The target was a YdcF family protein from Sulfobacillus harzensis. Its binding site comprised the end of a helix, the loop that follows it, and neighbouring strands and loops, which together presented a nonpolar patch bordered by charged side chains.

Target sequence: MDMIVILGGADLRARTDFGAHLFHDNLKALVLISGTPQETSTMTRWLTAHGVPDSRQMREAQSYSTWDNARHVGVLLRTMAADTVAVVTSSWHAPRAHAMFARVLRGNEVRLRFCPVPSRTTPWIALLEVLKTTVWLVHRI

The starting binder was a 114-residue nanobody (VHH) with this sequence: DVQLQESGGGLVQAGGSLRLSCAASGSIISLYALGWWRQAPGKEREFVARINRDGRTRLADSVKGRFTISIDSAENTLALQMNRLKPEDTAVYYCFAAAYELYWGQGTQVTVSS

Computed backbone of the complex, before any changes:
Amino acid sequence: MDMIVILGGADLRARTDFGAHLFHDNLKALVLISGTPQETSTMTRWLTAHGVPDSRQMREAQSYSTWDNARHVGVLLRTMAADTVAVVTSSWHAPRAHAMFARVLRGNEVRLRFCPVPSRTTPWIALLEVLKTTVWLVHRI
Amino acid sequence: DVQLQESGGGLVQAGGSLRLSCAASGSIISLYALGWWRQAPGKEREFVARINRDGRTRLADSVKGRFTISIDSAENTLALQMNRLKPEDTAVYYCFAAAYELYWGQGTQVTVSS
Repeated sequence: MDMIVILGGADLRARTDFGAHLFHDNLKALVLISGTPQETSTMTRWLTAHGVPDSRQMREAQSYSTWDNARHVGVLLRTMAADTVAVVTSSWHAPRAHAMFARVLRGNEVRLRFCPVPSRTTPWIALLEVLKTTVWLVHRI
Repeated sequence: DVQLQESGGGLVQAGGSLRLSCAASGSIISLYALGWWRQAPGKEREFVARINRDGRTRLADSVKGRFTISIDSAENTLALQMNRLKPEDTAVYYCFAAAYELYWGQGTQVTVSS
């Protein structure tokens, strides 16, 4: 595992904590934080408090949607020729995030492994994920 | 901020060798990954080689077996040894480094004559 990507959004603390755990199991990895400026600033502080050095943290702070995360992180992964990437997000979000990242990285040698963080799933969260996935598929982004 | 400066480019005959170097303004061993991209005239920039902090390397298929990427921590430089050069290797070569951002050098010209 060469890189750990942490997606901003819901469950930000749980996602960040799990990403820090993966880092301590893979001390050579780079931790890439992707989200809004506020989310990435918060995640940086939490990662540092968990002993992830600043030199091992990369920030992508211009993403306001999961599709933004996929596109912006995808450029970074291609540029660095990343090999194996763990993507940390909430368990209920992982299927939609996976679909978007797979689309962006089609044809690339990067191997993505989605690492779902256990979190509460409600019927409303599940419905929203289905709706957002459907909208994304219809608009062919 | 990381500043990168390439050197070692030039003119070489096909079949020859050339060694590129990239000097970094900060400690190069603290960077996550370092590598090289190149851009031939009229073409898009393409990946050449990358070395990770753990010493793992990846090379583009077009240069495997001919190019070697390495870090000289004593000199704080990244190197690209280019052997058995071909005219198609003619390009501007850019050093890059990954830390909390991606950093690029200004490029050095490599020209391989037939």

All structures and binding changes were predicted computationally, not measured. Residues are numbered sequentially along each chain, not by an antibody scheme. Each mutant was made from, and compared with, the best design up to that point, termed the parent sequence.

In the starting model, binder Trp37, Phe96, Ala98, Leu102 and Trp104 gathered around target Thr79 and Met80. Binder Phe47, Arg50 and Arg58 met the adjoining target loop, Ala81 to Asp83, and binder Tyr32 lay against the target's N terminus and Leu30.

Under D54K+R58Q, predicted affinity for the target fell sharply. In the parent's CDR2, Asp54 sat near the like-charged target Asp2, while Arg58 hydrogen-bonded to the backbone of target Ala81 and Ala82 and formed salt bridges with Asp83 and Glu109. The mutant could not be placed reliably. Glutamine cannot form those salt bridges, a plausible cause, although the substitutions were not separated.

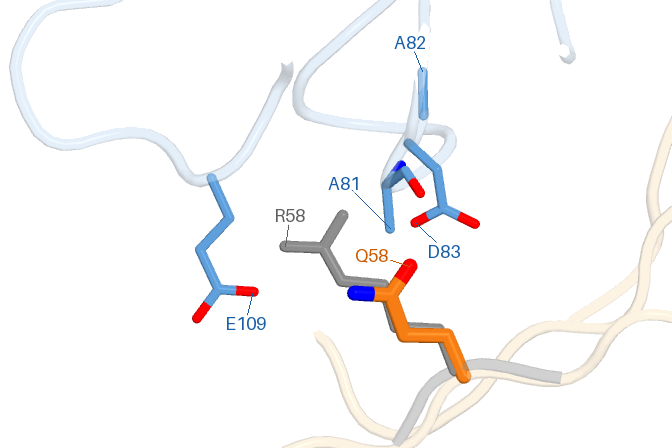
R58Q laid onto the parent pose, with the old side chain gray, the new one orange, and target Ala81, Ala82, Asp83 and Glu109 blue. In every panel, a dashed line is a polar contact in that particular model; only those that persist from model to model count as bonds in the text.

When Y32H was made in CDR1, modelled binding went down. Tyr32 had bonded to the backbone of target Asp2 and rested on Met3 and Leu30. The smaller histidine kept Leu30 but otherwise turned to target Arg56, Gln57 and Met58. Despite some new contacts elsewhere, binder Arg56 lost its salt bridge to target Asp83 and binder Leu102 left target Met80, suggesting an unfavorable shift across the site.

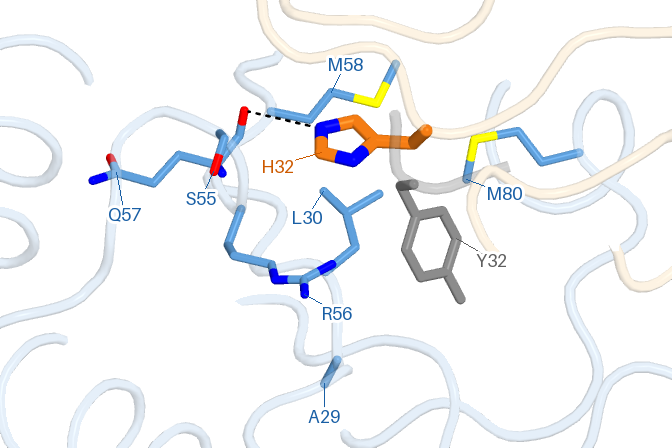
Y32H with target Leu30, Arg56, Gln57, Met58 and Met80.

The net result of R58K+A99L was essentially unchanged predicted binding, and the parent sequence was retained. Lys58 preserved the packing on target Ala81 and the salt bridge to Asp83, but not the backbone bonds or the bridge to Glu109. Binder Arg56 also lost target Asp83. In CDR3, Leu99, like the alanine before it, only grazed the target. A positive charge at binder position 58 may therefore have supplied much of what arginine offered.

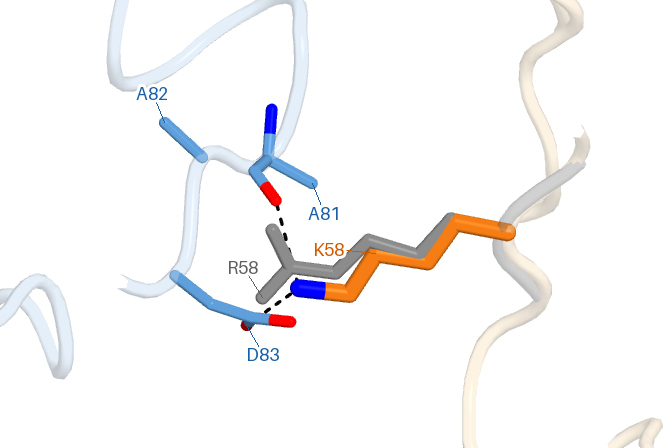
R58K with target Ala81, Ala82 and Asp83, the parent laid onto the mutant pose.

In terms of computed binding, R58P+F96Y was a large step backward, and no dependable complex emerged. Proline removed the charge and hydrogen-bond donors that binder Arg58 had directed at the target loop, while tyrosine added a hydroxyl to a CDR3 ring that had rested on target Met80. Either change could have been responsible.

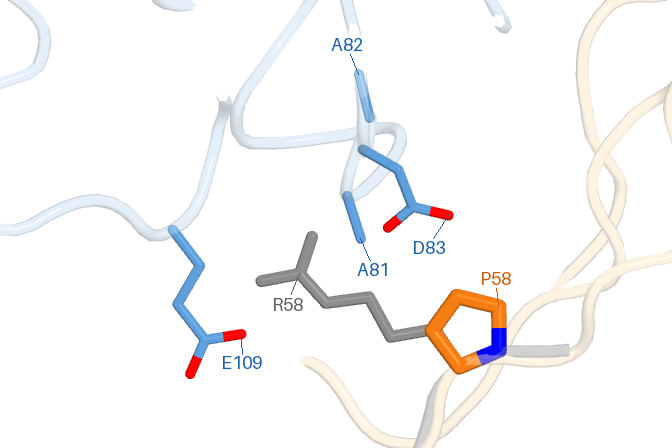
R58P laid onto the parent pose beside target Ala81, Ala82, Asp83 and Glu109.

Benchmarked against the parent sequence, the A99W mutant ranked about equally for predicted binding and was not kept. Ala99 had lain at the fringe of target Leu30 and Met58. The tryptophan only brushed target Arg59, and the binder adopted a different pose, so the large ring apparently found no pocket to fill.

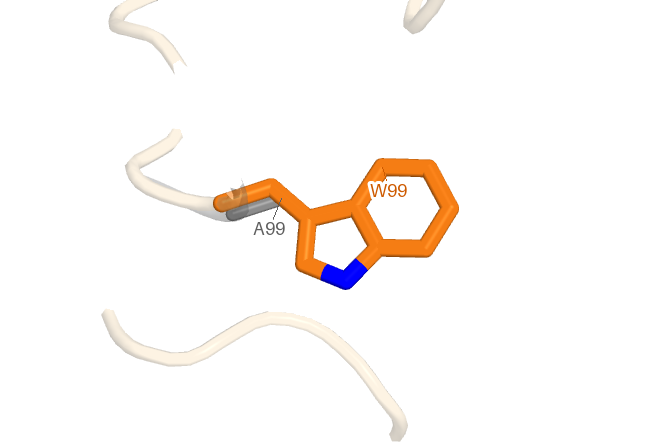
A99W, with the parent laid onto the mutant pose and no target residue near enough to draw.

R50V appeared to hurt modelled binding severely. From CDR2, Arg50 had donated hydrogen bonds to the backbone of target Met80 and Ala81 and paired with Asp83. Valine is too short and nonpolar to do either, and the mutant had no credible docking position. This single substitution pointed to Arg50 as a polar anchor at the end of the target helix.

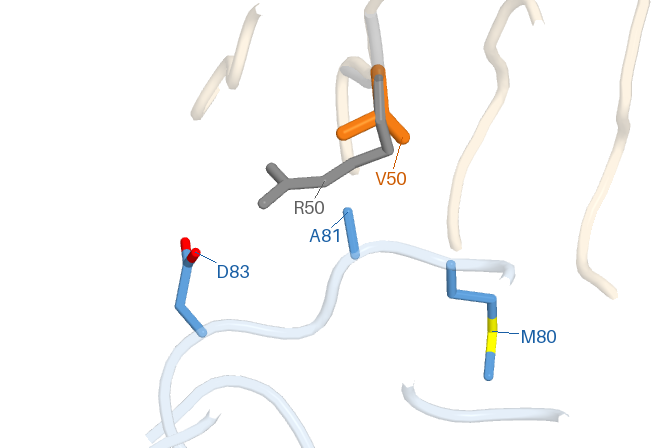
R50V laid onto the parent pose beside target Met80, Ala81 and Asp83.

Under S30R+D54L, expected affinity dropped steeply, leaving the binder's placement uncertain. Ser30 in CDR1 had made no persistent contact, and binder Asp54 had been close to target Asp2, an apparent repulsion that leucine should have removed. The parent's contacts did not explain the loss.

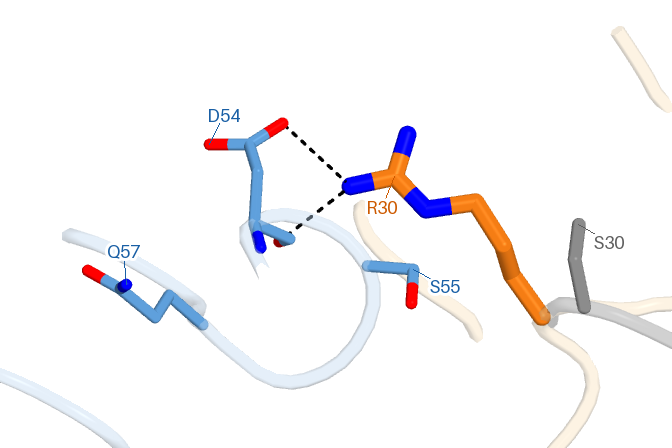
S30R with target Asp54, Ser55 and Gln57.

When R58V was introduced alone, predicted binding declined greatly and no reliable pose remained. Valine could replace neither the bonds from binder Arg58 to the target backbone nor its salt bridges to target Asp83 and Glu109. Together with the tolerated lysine mutant, this suggested a need for a long, positively charged side chain here.

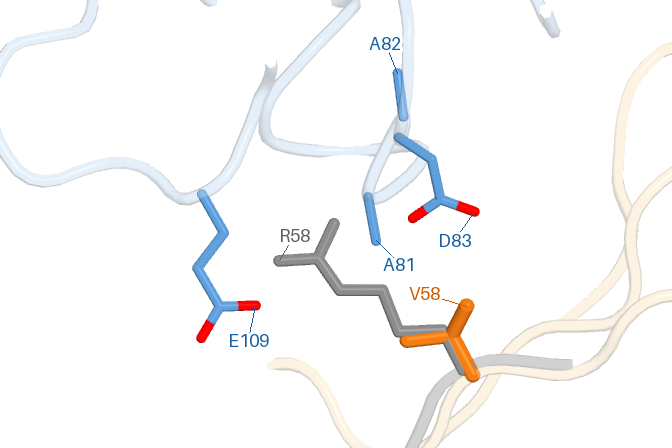
R58V laid onto the parent pose beside target Ala81, Ala82, Asp83 and Glu109.

The outcome of L102F was much poorer computed binding. Leu102 in CDR3 had nestled among target Met58, Leu76, Thr79 and Met80, whereas the mutant could not be docked with confidence. Because phenylalanine is also hydrophobic, the likely difficulty was fitting a larger, rigid ring into that space.

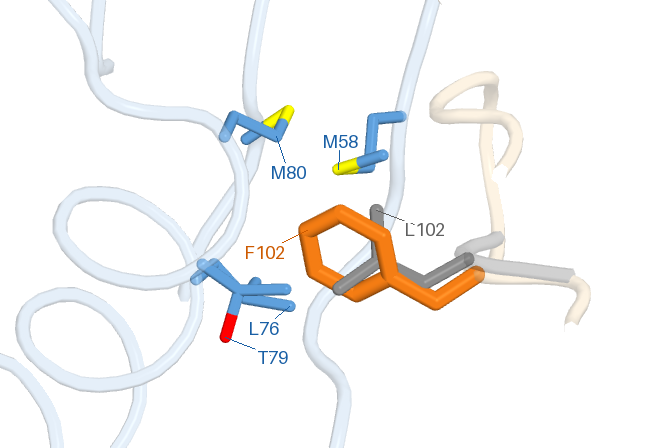
L102F laid onto the parent pose among target Met58, Leu76, Thr79 and Met80.

For predicted binding, R50Y+Y100L was a major setback, with no well-defined complex. Tyrosine could not reproduce the salt bridge from binder Arg50 to target Asp83, while Tyr100 in CDR3 had only skimmed target Gln57 to Arg59. The R50V result made loss of the arginine the likelier cause, without excluding a contribution from Y100L.

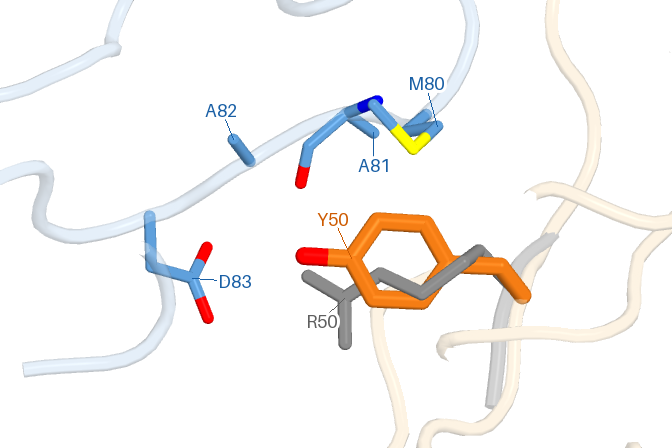
R50Y laid onto the parent pose beside target Met80, Ala81, Ala82 and Asp83.

Compared with the parent sequence, S30K+L102I ranked lower for modelled binding. Lys30 gained a salt bridge to target Asp54, where serine had had no steady partner. Ile102 retained target Met58, Leu76 and Thr79 but lost Met80, and binder Arg56 no longer paired with target Asp83. The new charge pair may have been outweighed by these losses, with the β-branched isoleucine fitting less well than leucine.

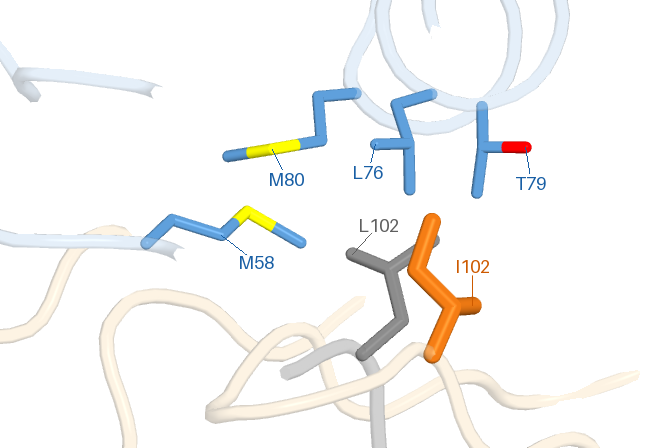
L102I with target Met58, Leu76, Thr79 and Met80.

E101R appeared to help predicted binding, and this mutant became the parent sequence. Both glutamate and arginine at this CDR3 position made only glancing contact with target Met58, so direct contacts did not account for the gain. Elsewhere, binder Ser30 acquired a backbone hydrogen bond to target Arg56. The charge reversal may have acted indirectly, through loop conformation or longer-range electrostatics.

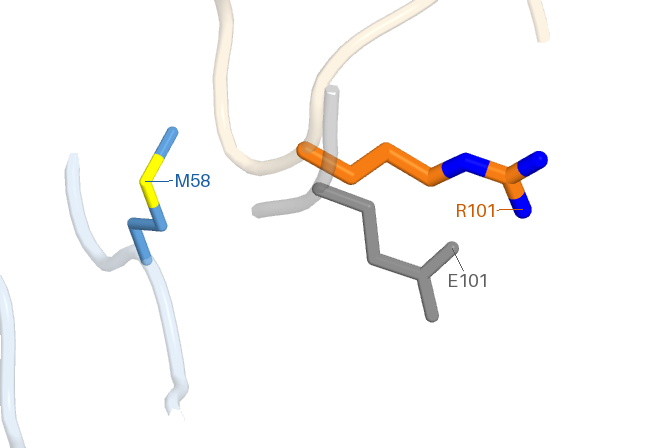
E101R with target Met58.

Under R58Q+R101H, computed affinity went down markedly, and the complex was no longer modelled with confidence. Glutamine removed the charge that binder Arg58 presented to target Asp83 and Glu109, and histidine replaced the newly adopted arginine near target Met58. The result agreed with the other uncharged replacements of Arg58, though the share due to R101H was unknown.

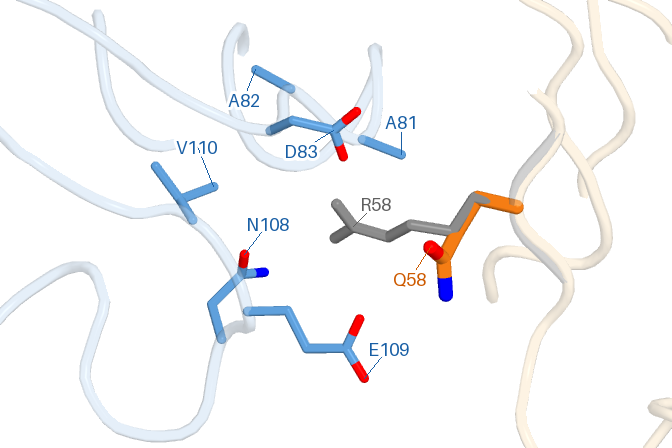
R58Q laid onto the parent pose beside target Ala81 to Asp83 and Asn108 to Val110.

When A99F was made, predicted binding weakened. The phenylalanine lay at the edge of target Ser55 and Met58, scarcely more engaged than alanine had been, and the backbone bond between binder Ser30 and target Arg56 disappeared. The added bulk may have disturbed neighbouring contacts without contributing useful packing.

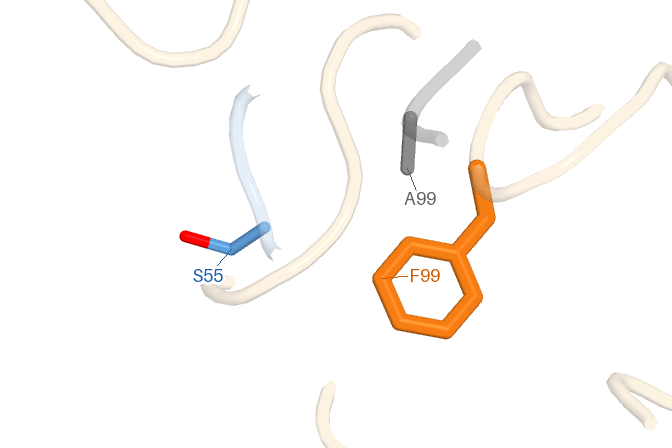
A99F with target Ser55.

The result of R53N was improved modelled binding, and the substitution was carried forward alongside E101R. Arg53 in CDR2 had been close to target Arg56, another positive charge. Asparagine instead lay against target Lys28 and hydrogen-bonded to its backbone. Binder Tyr32 and Asn52 gained hydrogen bonds to target Asp2, although binder Arg58 lost its bond to target Ala81. A neutral amide probably suited this basic edge by relieving repulsion while remaining able to hydrogen-bond.

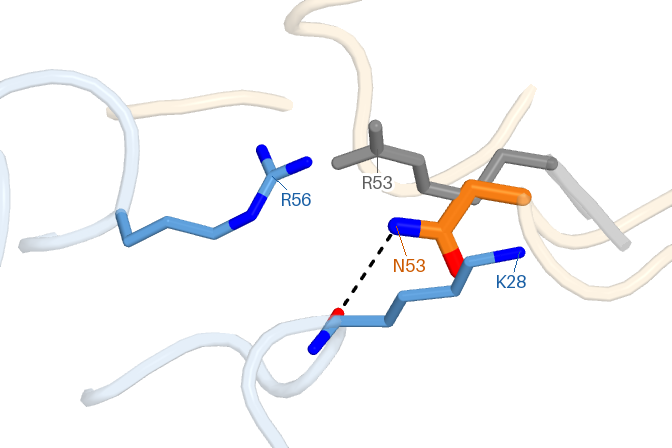
R53N with target Lys28 and Arg56.

In terms of expected binding, N53D+F96Y fell far behind the parent sequence and gave no trustworthy pose. Aspartate lacks the amide donor with which Asn53 could bond to the backbone of target Lys28, and Tyr96 again added a polar group to the ring facing target Met80. Both mutants containing F96Y fared very poorly, but neither isolated its effect.

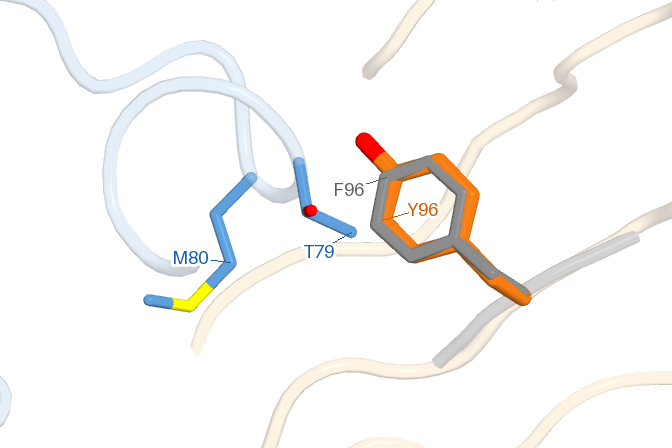
F96Y laid onto the parent pose beside target Thr79 and Met80.

Set against the parent sequence, A99R ranked lower for predicted binding. Like alanine, the arginine made only marginal contact around target Leu30, Ser55 and Met58. Some contacts were gained elsewhere, including binder Tyr100 against target Asp54, but binder Tyr32 lost its hydrogen bond to target Asp2 and its packing on Asp2 and Met3. The cost may thus have arisen at the target's N terminus.

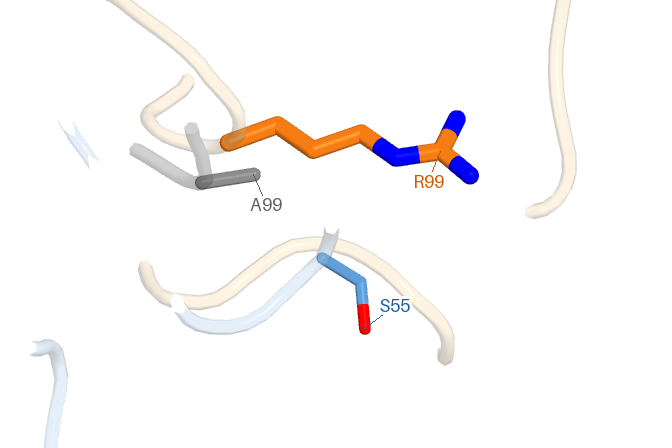
A99R with target Ser55.

Y32H+D54S appeared to strengthen computed binding, and both substitutions were kept. His32 bonded to the backbone of target Asp2 and packed against Asp2, Ala29 and Leu30, giving up the tyrosine's contacts with Met3 and Met80. Ser54 lightly touched target Lys28, whereas the aspartate had had no stable contact in this parent. Binder Phe96 gained packing on target Thr79, and binder Asn52 lost its bond to target Asp2. Since Y32H alone had been unfavorable in the starting design, the difference could have come from D54S, from the previously adopted substitutions, or from their combination.

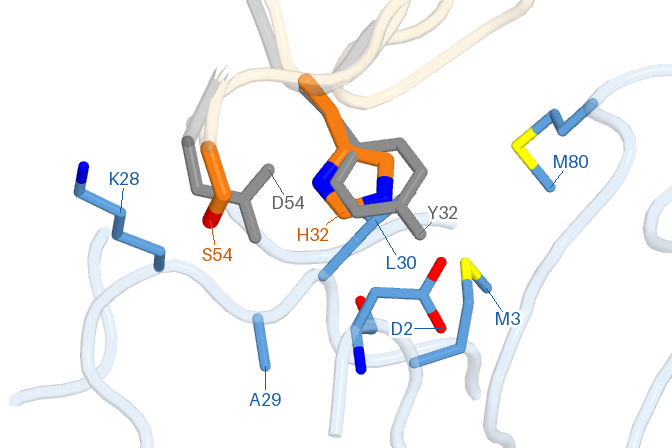
Y32H+D54S with target Asp2, Met3, Lys28, Ala29, Leu30 and Met80.

The best design overall carried Y32H+R53N+D54S+E101R. Its predicted binding was far better than that of the starting nanobody, and its interface was modelled with confidence.

Final sequence: DVQLQESGGGLVQAGGSLRLSCAASGSIISLHALGWWRQAPGKEREFVARINNSGRTRLADSVKGRFTISIDSAENTLALQMNRLKPEDTAVYYCFAAAYRLYWGQGTQVTVSS

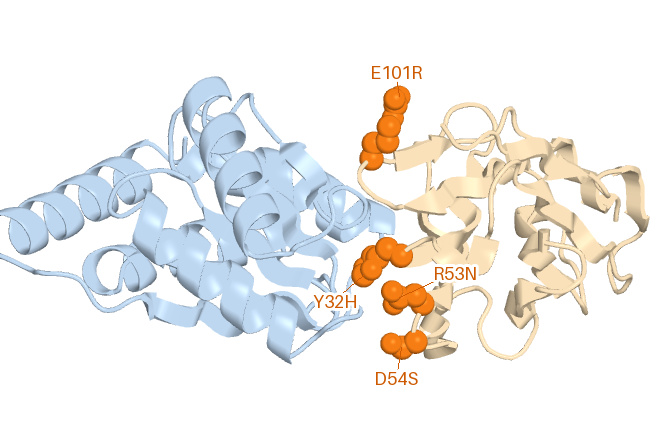
The final complex, with the target pale blue, the binder pale orange and the side chains that differ from the start shown as orange spheres.

Taken together, the predictions favored a binder that combined positive charge at the target's acidic loops with closely fitted nonpolar packing on the adjacent helix. Binder Arg50 and Arg58 provided the charge, reaching the exposed target backbone and Asp83, with Arg58 also meeting Glu109. Lysine at position 58 was tolerated in a double mutant, but every mutant with an uncharged residue at either position fared far worse. The packing centred on target Thr79 and Met80, covered by binder Trp37, Phe96, Ala98, Leu102 and Trp104, with Phe47 on target Ala81. Leucine was the preferred side chain at position 102, while positions 37, 47, 98 and 104 were never varied.

Around this core, the models favored a neutral amide at binder position 53, facing target Lys28, and arginine over glutamate at position 101. Histidine at position 32 was favored only in that background and together with serine at position 54. The predictions argued against phenylalanine at position 102, a positive charge at position 53, and enlargement of Ala99, which was neutral at best. Tyrosine at position 96, basic residues at position 30, aspartate at position 53, and lysine or leucine at position 54 also warranted caution, although each was seen only in double mutants.